A tryptophan on one of the target's strands was the landmark of this site, with leucines, isoleucines and a tyrosine on other strands and arginines nearby. The target was a NUDIX hydrolase from Streptomyces, and the binder was a three-helix minibinder of 70 residues.

Target sequence: MSDVVRRSARAILLDGEELVLIKRTKPGREPYWVTVGGGVEADDDTIEAALHREVFEELGGTVDRAELVYLITDQLNGGIGVQYIFAPRLVAMDLTARTGTEFSKPERGAPTRSSGSRSLAMPSVN

Starting binder: SDDELRDIIRQAVELFREINEKKPSEKEKKIFRKKAKKKLKKKLAKHMDPNGADILIKVLSKLVKKKRKK

The predicted pose of the binder on its target:
């Protein structure tokens, strides 16, 4: 039997009728889009707490209705990774309040709070 | 570009909705969903990481299906 060695929480976020994704910009790379989420940390009380933390860190956001919609298992070196996929409702978002730094690093020059994070408008899902 | 990604996502929602509304059987719906997911994954690969693209496609397909009981 393989042990679970990593758990992550990931969100497909809807802000009304718009899908919210994060645009990553890194030196030497073309921009690309990722979903909100990341690894569950030792300080997270639950998987759902990790989801709330990641949304706040990456968007300055809050969600409700954190419904688990998929569970994905991955083969990793040393065991199994489990991805917990949620489709919550985005209640609020303030990019100036976010606390994550890995998406906020500018290329060379003076530091800034903002990075290539962007939301996308999309047709209504419902 | 950002517009291209928006187009792909819009196409995905419309395609899954059309499958649910217009294909006459669950057997045909499954076949068309499989084809749609494969095509959309290739299109999204230009703009998203592979894991994120797979997750997005699965969630969009599922969200569109939730409305069939109404």
């Amino acid at each position: 039997m393989s042990d679970v060695v990593r758990r992550s929480a990931r969100a497909i976020l809807l802000d009304g009728e718009e899908l919210v994704l994060i645009k990553r910009t890194k030196p030497g790379r073309e921009p690309y889009w990722v979903t909100v989420g990341g690894g569950v940390e030792a300080d997270d009380d639950t998987i759902e707490a990790a989801l709330h933390r990641e949304v706040f860190e990456e968007l300055g956001g809050t969600v409700d209705r954190a419904e688990l919609v998929y569970l994905i298992t991955d083969q990793l070196n040393g065991g199994i990774g489990v991805q917990y996929i949620f489709a919550p409702r985005l209640v609020a978002m303030d990019l100036t309040a976010r606390t994550g730094t890995e998406f906020s690093k500018p290329e060379r020059g003076a530091p800034t709070r903002s990075s290539g994070s962007r939301s996308l408008a999309m047709p209504s899902v419902n | 570009s950002d517009d291209e990604l928006r187009d792909i996502i819009r196409q995905a929602v419309e395609l899954f909705r059309e499958i649910n509304e217009k294909k006459p059987s669950e057997k045909e719906k499954k076949i068309f969903r499989k084809k749609a997911k494969k095509k959309l994954k290739k299109k999204l690969a230009k703009h998203m990481d592979p894991n994120g693209a797979d997750i997005l496609i699965k969630v969009l397909s599922k969200l569109v299906k939730k409305k069939r009981k109404k």

All structures and binding outcomes here came from calculation rather than experiment. In the starting model, binder L5 and M48 rested against that tryptophan, target W33, and binder H47 made a backbone-to-backbone hydrogen bond with it. Helix 3 lay across the target's strands, touching I12, Y70, I72 and I85. Each trial applied swaps to the current lead, the best binder up to that point.

Trial 1, N51Q+K58R in helix 3, was computed to be unfavorable. Binder N51 had hydrogen-bonded to target Q83, whereas the longer glutamine bonded to target D74 instead. Arginine at 58 still lay against target Y70 but lacked the backbone hydrogen bond seen with lysine. Either change in hydrogen bonding could have been the cost, and neither swap was kept.

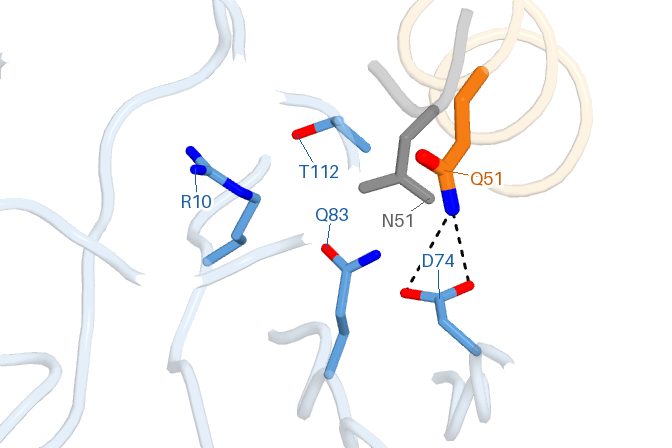
N51Q is shown with the old side chain in gray, the new one in orange, and target R10, D74, Q83 and T112 in blue. In every panel, a dashed line is a polar contact in that particular model; a bond that most other predictions lack is treated as absent in the text.

Predicted affinity decreased with D2E+K58Q in trial 2. Glutamate at position 2 of helix 1 stayed on target W33 and reached L120, but its salt bridge moved from target K23 to R118. Binder Q58 touched target Y70 without the backbone hydrogen bond. Binder L56 also left target I12, and binder K62 left target V69, suggesting that helix 3 sat less snugly.

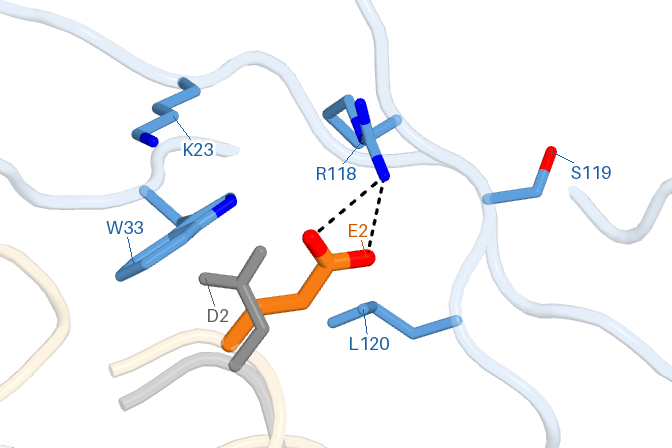
D2E is shown with target K23, W33, R118 and L120.

In trial 3, I9Q+H47R was predicted to be severely damaging. Binder I9 in helix 1 had rested on target L19, and H47 in helix 2 had paired with the backbone of target W33. The variant could not be placed reliably, so its contacts were unknown. A polar amide plausibly suited the leucine surface poorly, though the arginine could also have been responsible.

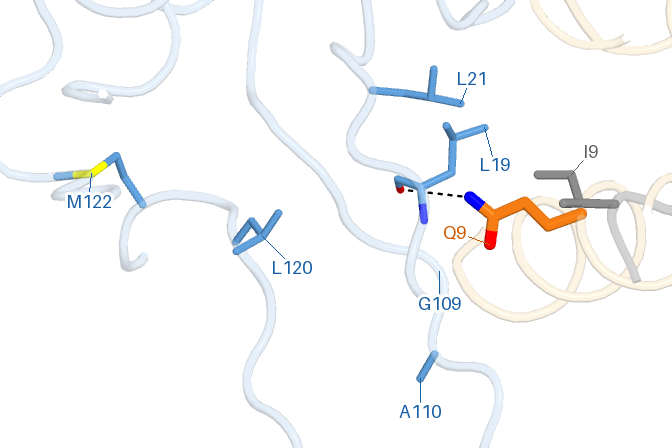
I9Q appears among target L19, L21, L120 and M122.

Trial 4 introduced G52E+V59G in helix 3, and predicted affinity increased. Binder G52 had only grazed target T35. Glutamate there formed a salt bridge with target R10, lay against V34 and hydrogen-bonded to the T35 backbone. Glycine at 59, meanwhile, gave up most of valine's contact with target I12.

Nearby, binder M48 gained target V34, binder D49 paired with target R29, and binder I55 reached target T35. Binder N51 lost its bond to target Q83, and binder I55 and L56 left target I12. A carboxylate meeting both an arginine and a backbone donor was the likeliest source of the gain, although removing the valine may have helped the helix settle. Both swaps were carried into the current lead.

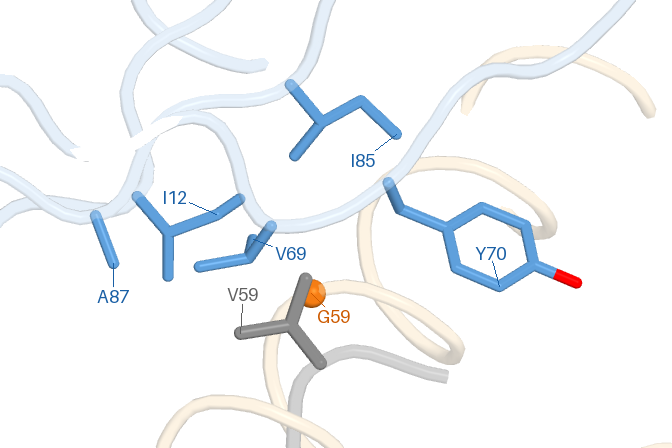
V59G is shown beside target I12, V69, Y70, I85 and A87.

The calculation strongly disfavored D2L+I55L in trial 5. Binder D2 had paired with target K23 and touched W33, while binder I55 had nestled among target R10, T35, I72, Q83 and I85. No dependable model of the complex emerged. Leucine at 2 could not form a salt bridge, and leucine at 55 moved a side-chain branch in crowded surroundings, so either may have contributed.

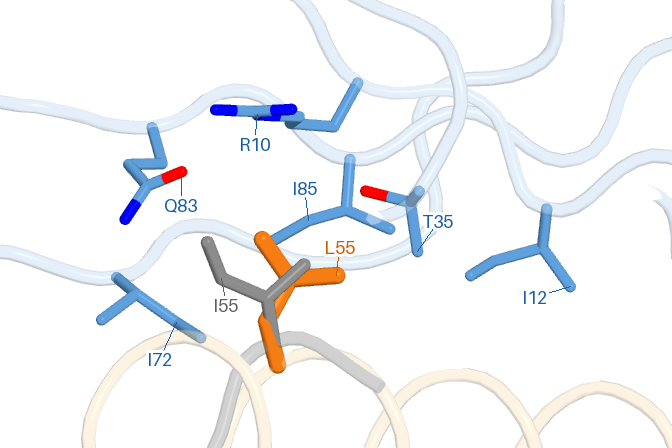
I55L is drawn with target R10, T35, I72, Q83 and I85.

L5K+R68H, in trial 6, was predicted to be damaging. Lysine at 5 in helix 1 retained target W33 but lost L120, and histidine at 68 in helix 3 lost the backbone pairing with target N126. The binder shifted, bringing its R6 and I9 onto target W33 and its R6 into a salt bridge with target E107. These gains apparently did not offset the losses, which included binder H47's backbone bond to W33 and binder M48's contact with target V34.

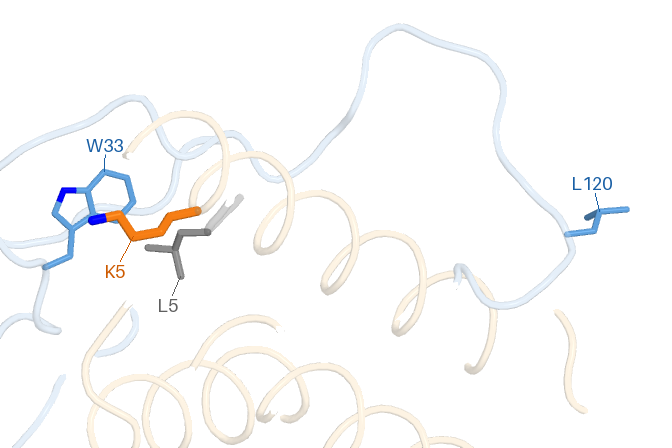
L5K is shown next to target W33 and L120.

Trial 7, K58Q+K67R in helix 3, was computed to be favorable. Glutamine at 58 lay against target Y70 and I72, just as lysine had. Binder K67 had merely brushed target N126, whereas arginine settled against target L14, perhaps helped by its long, flat-ended side chain. That made K67R the more evident explanation, though it was not tested alone. Both swaps joined G52E+V59G in the current lead.

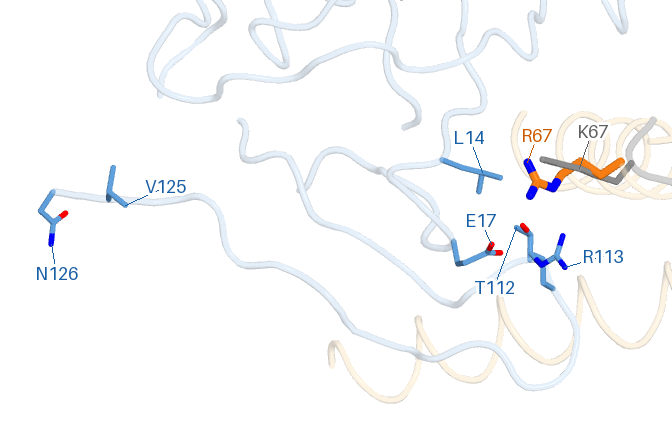
K67R appears with target L14, E17, V125 and N126.

Predicted affinity decreased sharply with L5R+E52R in trial 8. Binder L5 had covered target W33, and binder E52 had engaged target R10, V34 and T35. The calculation found no trustworthy placement for the variant. Arginine at 52 would have faced the like charge of target R10, a plausible penalty, while arginine at 5 put a charge where leucine had met the indole ring.

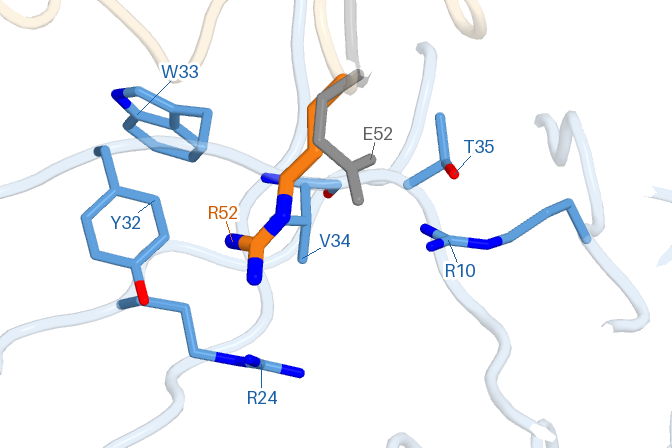
E52R, laid onto the earlier design's pose, is shown with target R10, W33, V34 and T35.

In trial 9, I55L+Q58N was disfavored by the calculation. Leucine at 55 kept target R10, T35 and I85 but exchanged Q83 for I72. The shorter asparagine at 58 gained a hydrogen bond to target Y70 while losing I72, and binder R67 came off target L14. The added hydrogen bond seemingly did not repay the altered packing.

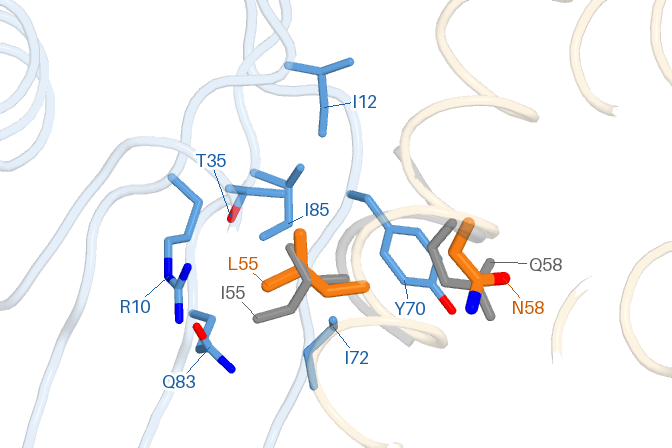
I55L+Q58N is shown among target R10, T35, Y70, I72, Q83 and I85.

R6E+R10Q in helix 1, trial 10, was predicted to be tolerated, with essentially no change. Glutamate at 6 kept target L120 and added contact with A121, including a hydrogen bond to its backbone. The binder's R10 had lacked a consistent partner, and glutamine there reached target P123. Extra contact with this terminal stretch of the target brought no evident benefit, so the current lead stood.

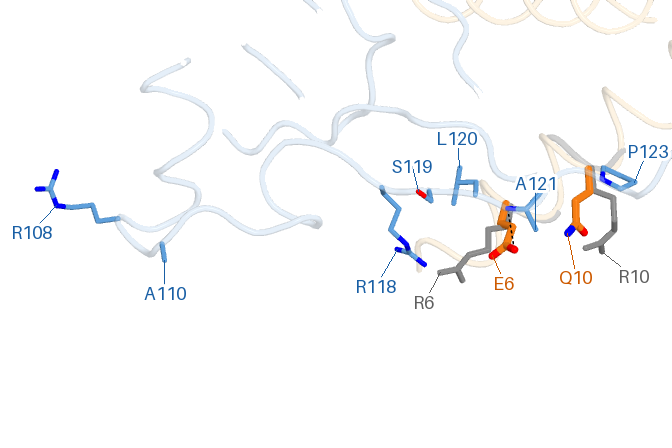
Binder swaps R6E+R10Q are drawn with target L120, A121 and P123.

Trial 11, D3L+R67W, left predicted affinity about the same. Position 3 in helix 1 had no lasting target contact with either side chain. Tryptophan at 67 retained target L14 and added M122, while binder K66 lost its hydrogen bond to the backbone of target A87. Position 67 thus appeared to accept a large side chain without a positive charge. The swaps were not adopted.

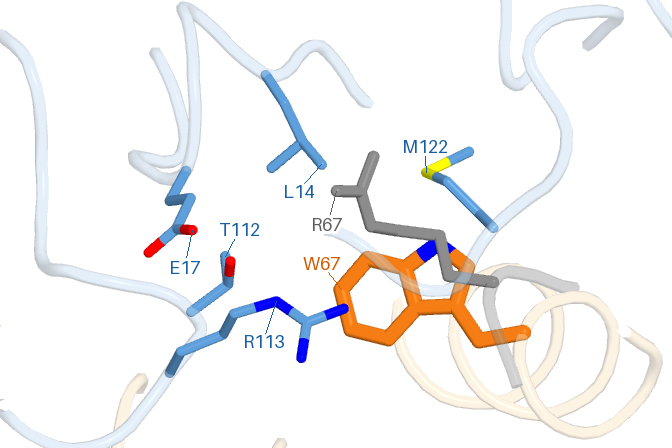
R67W is shown near target L14, E17 and M122.

In trial 12, R10W+K62F was computed to be roughly neutral. Binder W10 found target P123 and S124, where arginine had had no steady partner. Phenylalanine at 62 in helix 3 kept target V69 and traded Y70 for A87. The pose shifted, and binder E52 gained a hydrogen bond to target T35, but binder R6, L56 and L60 left target L120, T35 and L19, respectively. Gains and losses may have cancelled, and the current lead was retained.

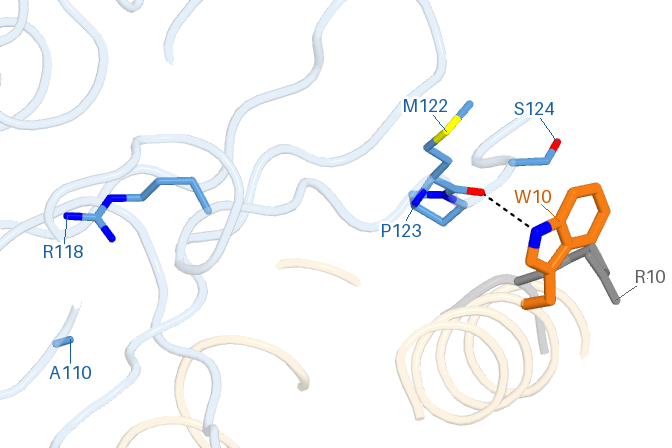
Binder swap R10W appears beside target M122, P123 and S124.

E52R+L60M was computed to be unfavorable in trial 13. Methionine at 60 in helix 3 touched target L19 as leucine had. Arginine at 52 lay against target Y32 and V34, without the salt bridge to R10 or the bond to the T35 backbone. The binder moved, and its H47, M48 and D49 lost their respective links to target W33, V34 and R29. Together with trial 8, this pointed to charge reversal at 52 as the probable cause.

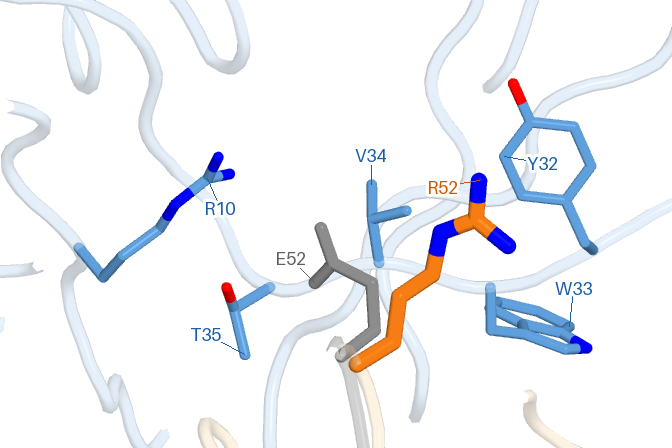
E52R is shown with target R10, Y32, W33, V34 and T35.

Trial 14 combined I9L+I55L, and predicted affinity decreased. Leucine at 9 still met target L19, and leucine at 55 again exchanged target Q83 for I72. The pose shifted, bringing binder L56 onto target L21 and binder L63 onto target A87. The contacts alone did not explain the decline, but I55L had now been disfavored with three different partners, suggesting that isoleucine's shape mattered there.

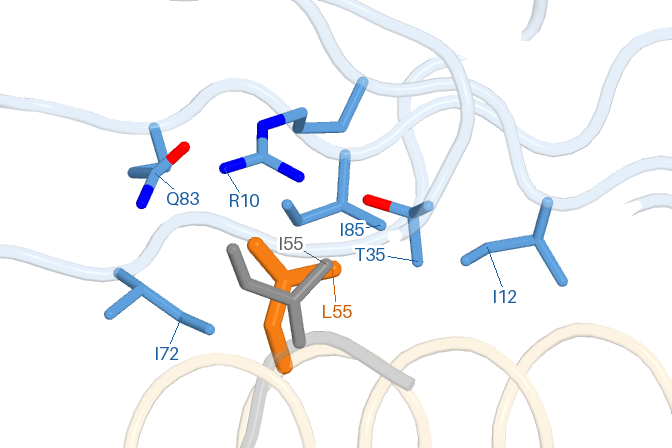
I55L appears among target R10, I12, T35, I72, Q83 and I85.

V13M+L56N, in trial 15, was predicted to be highly damaging. In the current lead, V13 in helix 1 had no persistent target contact, and L56 in helix 3 leaned on target T35. The variant's bound position was too uncertain to interpret. Asparagine may have removed useful nonpolar surface, or methionine may have disturbed packing between the binder's helices.

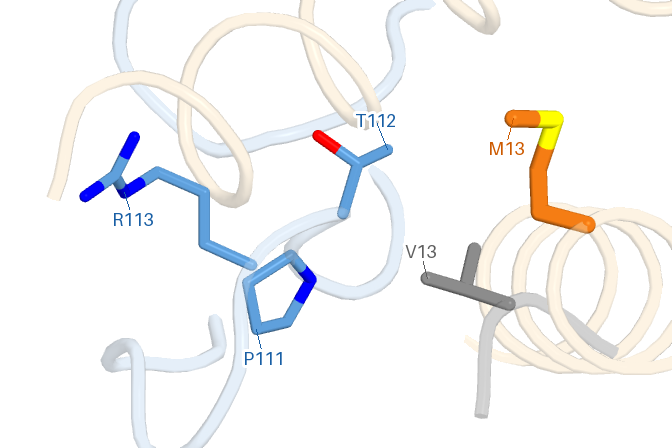
V13M, superimposed on the earlier design's pose, is drawn with target P111, T112 and R113.

In trial 16, M48V+K62L was strongly disfavored by the calculation. In the binder's loop, the shorter valine at 48 kept target W33 but no longer reached V34. Leucine at 62 kept target V69 but lost Y70. Binder L56 and L60 also left target T35 and L19, and binder K66 lost its salt bridge with target E67. These losses suggested a loosening along helix 3, which could not be assigned to either swap alone.

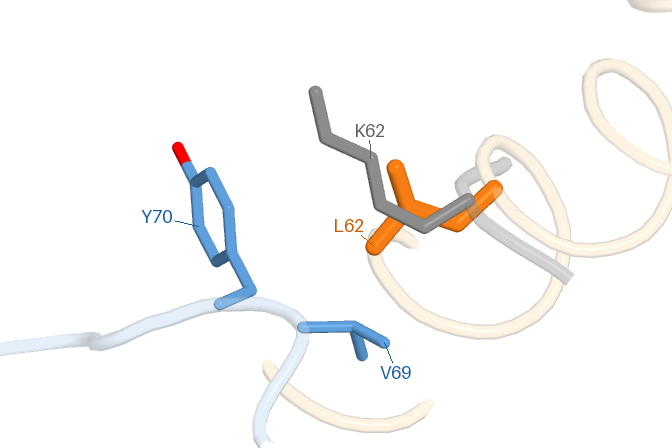
K62L is shown against target V69 and Y70.

The best design overall was the one from trial 7, carrying G52E+K58Q+V59G+K67R, and the calculation favored it over the start by a wide margin.

Final binder: SDDELRDIIRQAVELFREINEKKPSEKEKKIFRKKAKKKLKKKLAKHMDPNEADILIQGLSKLVKKRRKK

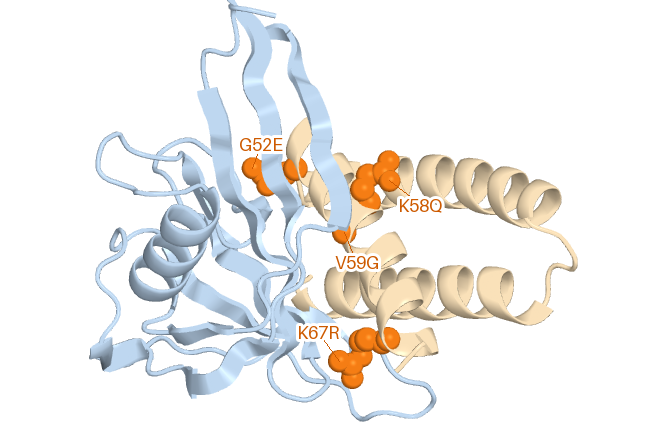
The whole final complex is shown with the target in pale blue, the binder in pale orange, and side chains that differ from the start as orange spheres.

Since swaps always came in pairs, the preferences at single positions remained inferences. The predictions favored a binder that held target W33 and V34 with nonpolar side chains, leucine at 5 and a long methionine at 48, while preserving the backbone bond from binder H47. Around that patch they favored acidic residues facing the target's basic ones: aspartate at 2 for K23, aspartate at 49 for R29, and especially glutamate at 52 for R10 and the T35 backbone.

Across the strands, the favored binder had isoleucine at 55 against target R10, T35, Q83 and I85, supported by nonpolar side chains at 9, 56, 60 and 63, with glycine accepted at 59. Its Q58 and K62 lay against target Y70, its K66 paired with target E67, and a large side chain at 67 covered target L14. Added contacts from helix 1 to the target's terminal stretch brought no predicted gain. The calculation disfavored variants with positive charge at binder 5 or 52, polar amides at 9 or 56, leucine at 55, a replacement for D2, or shorter side chains at 48 and 62 together.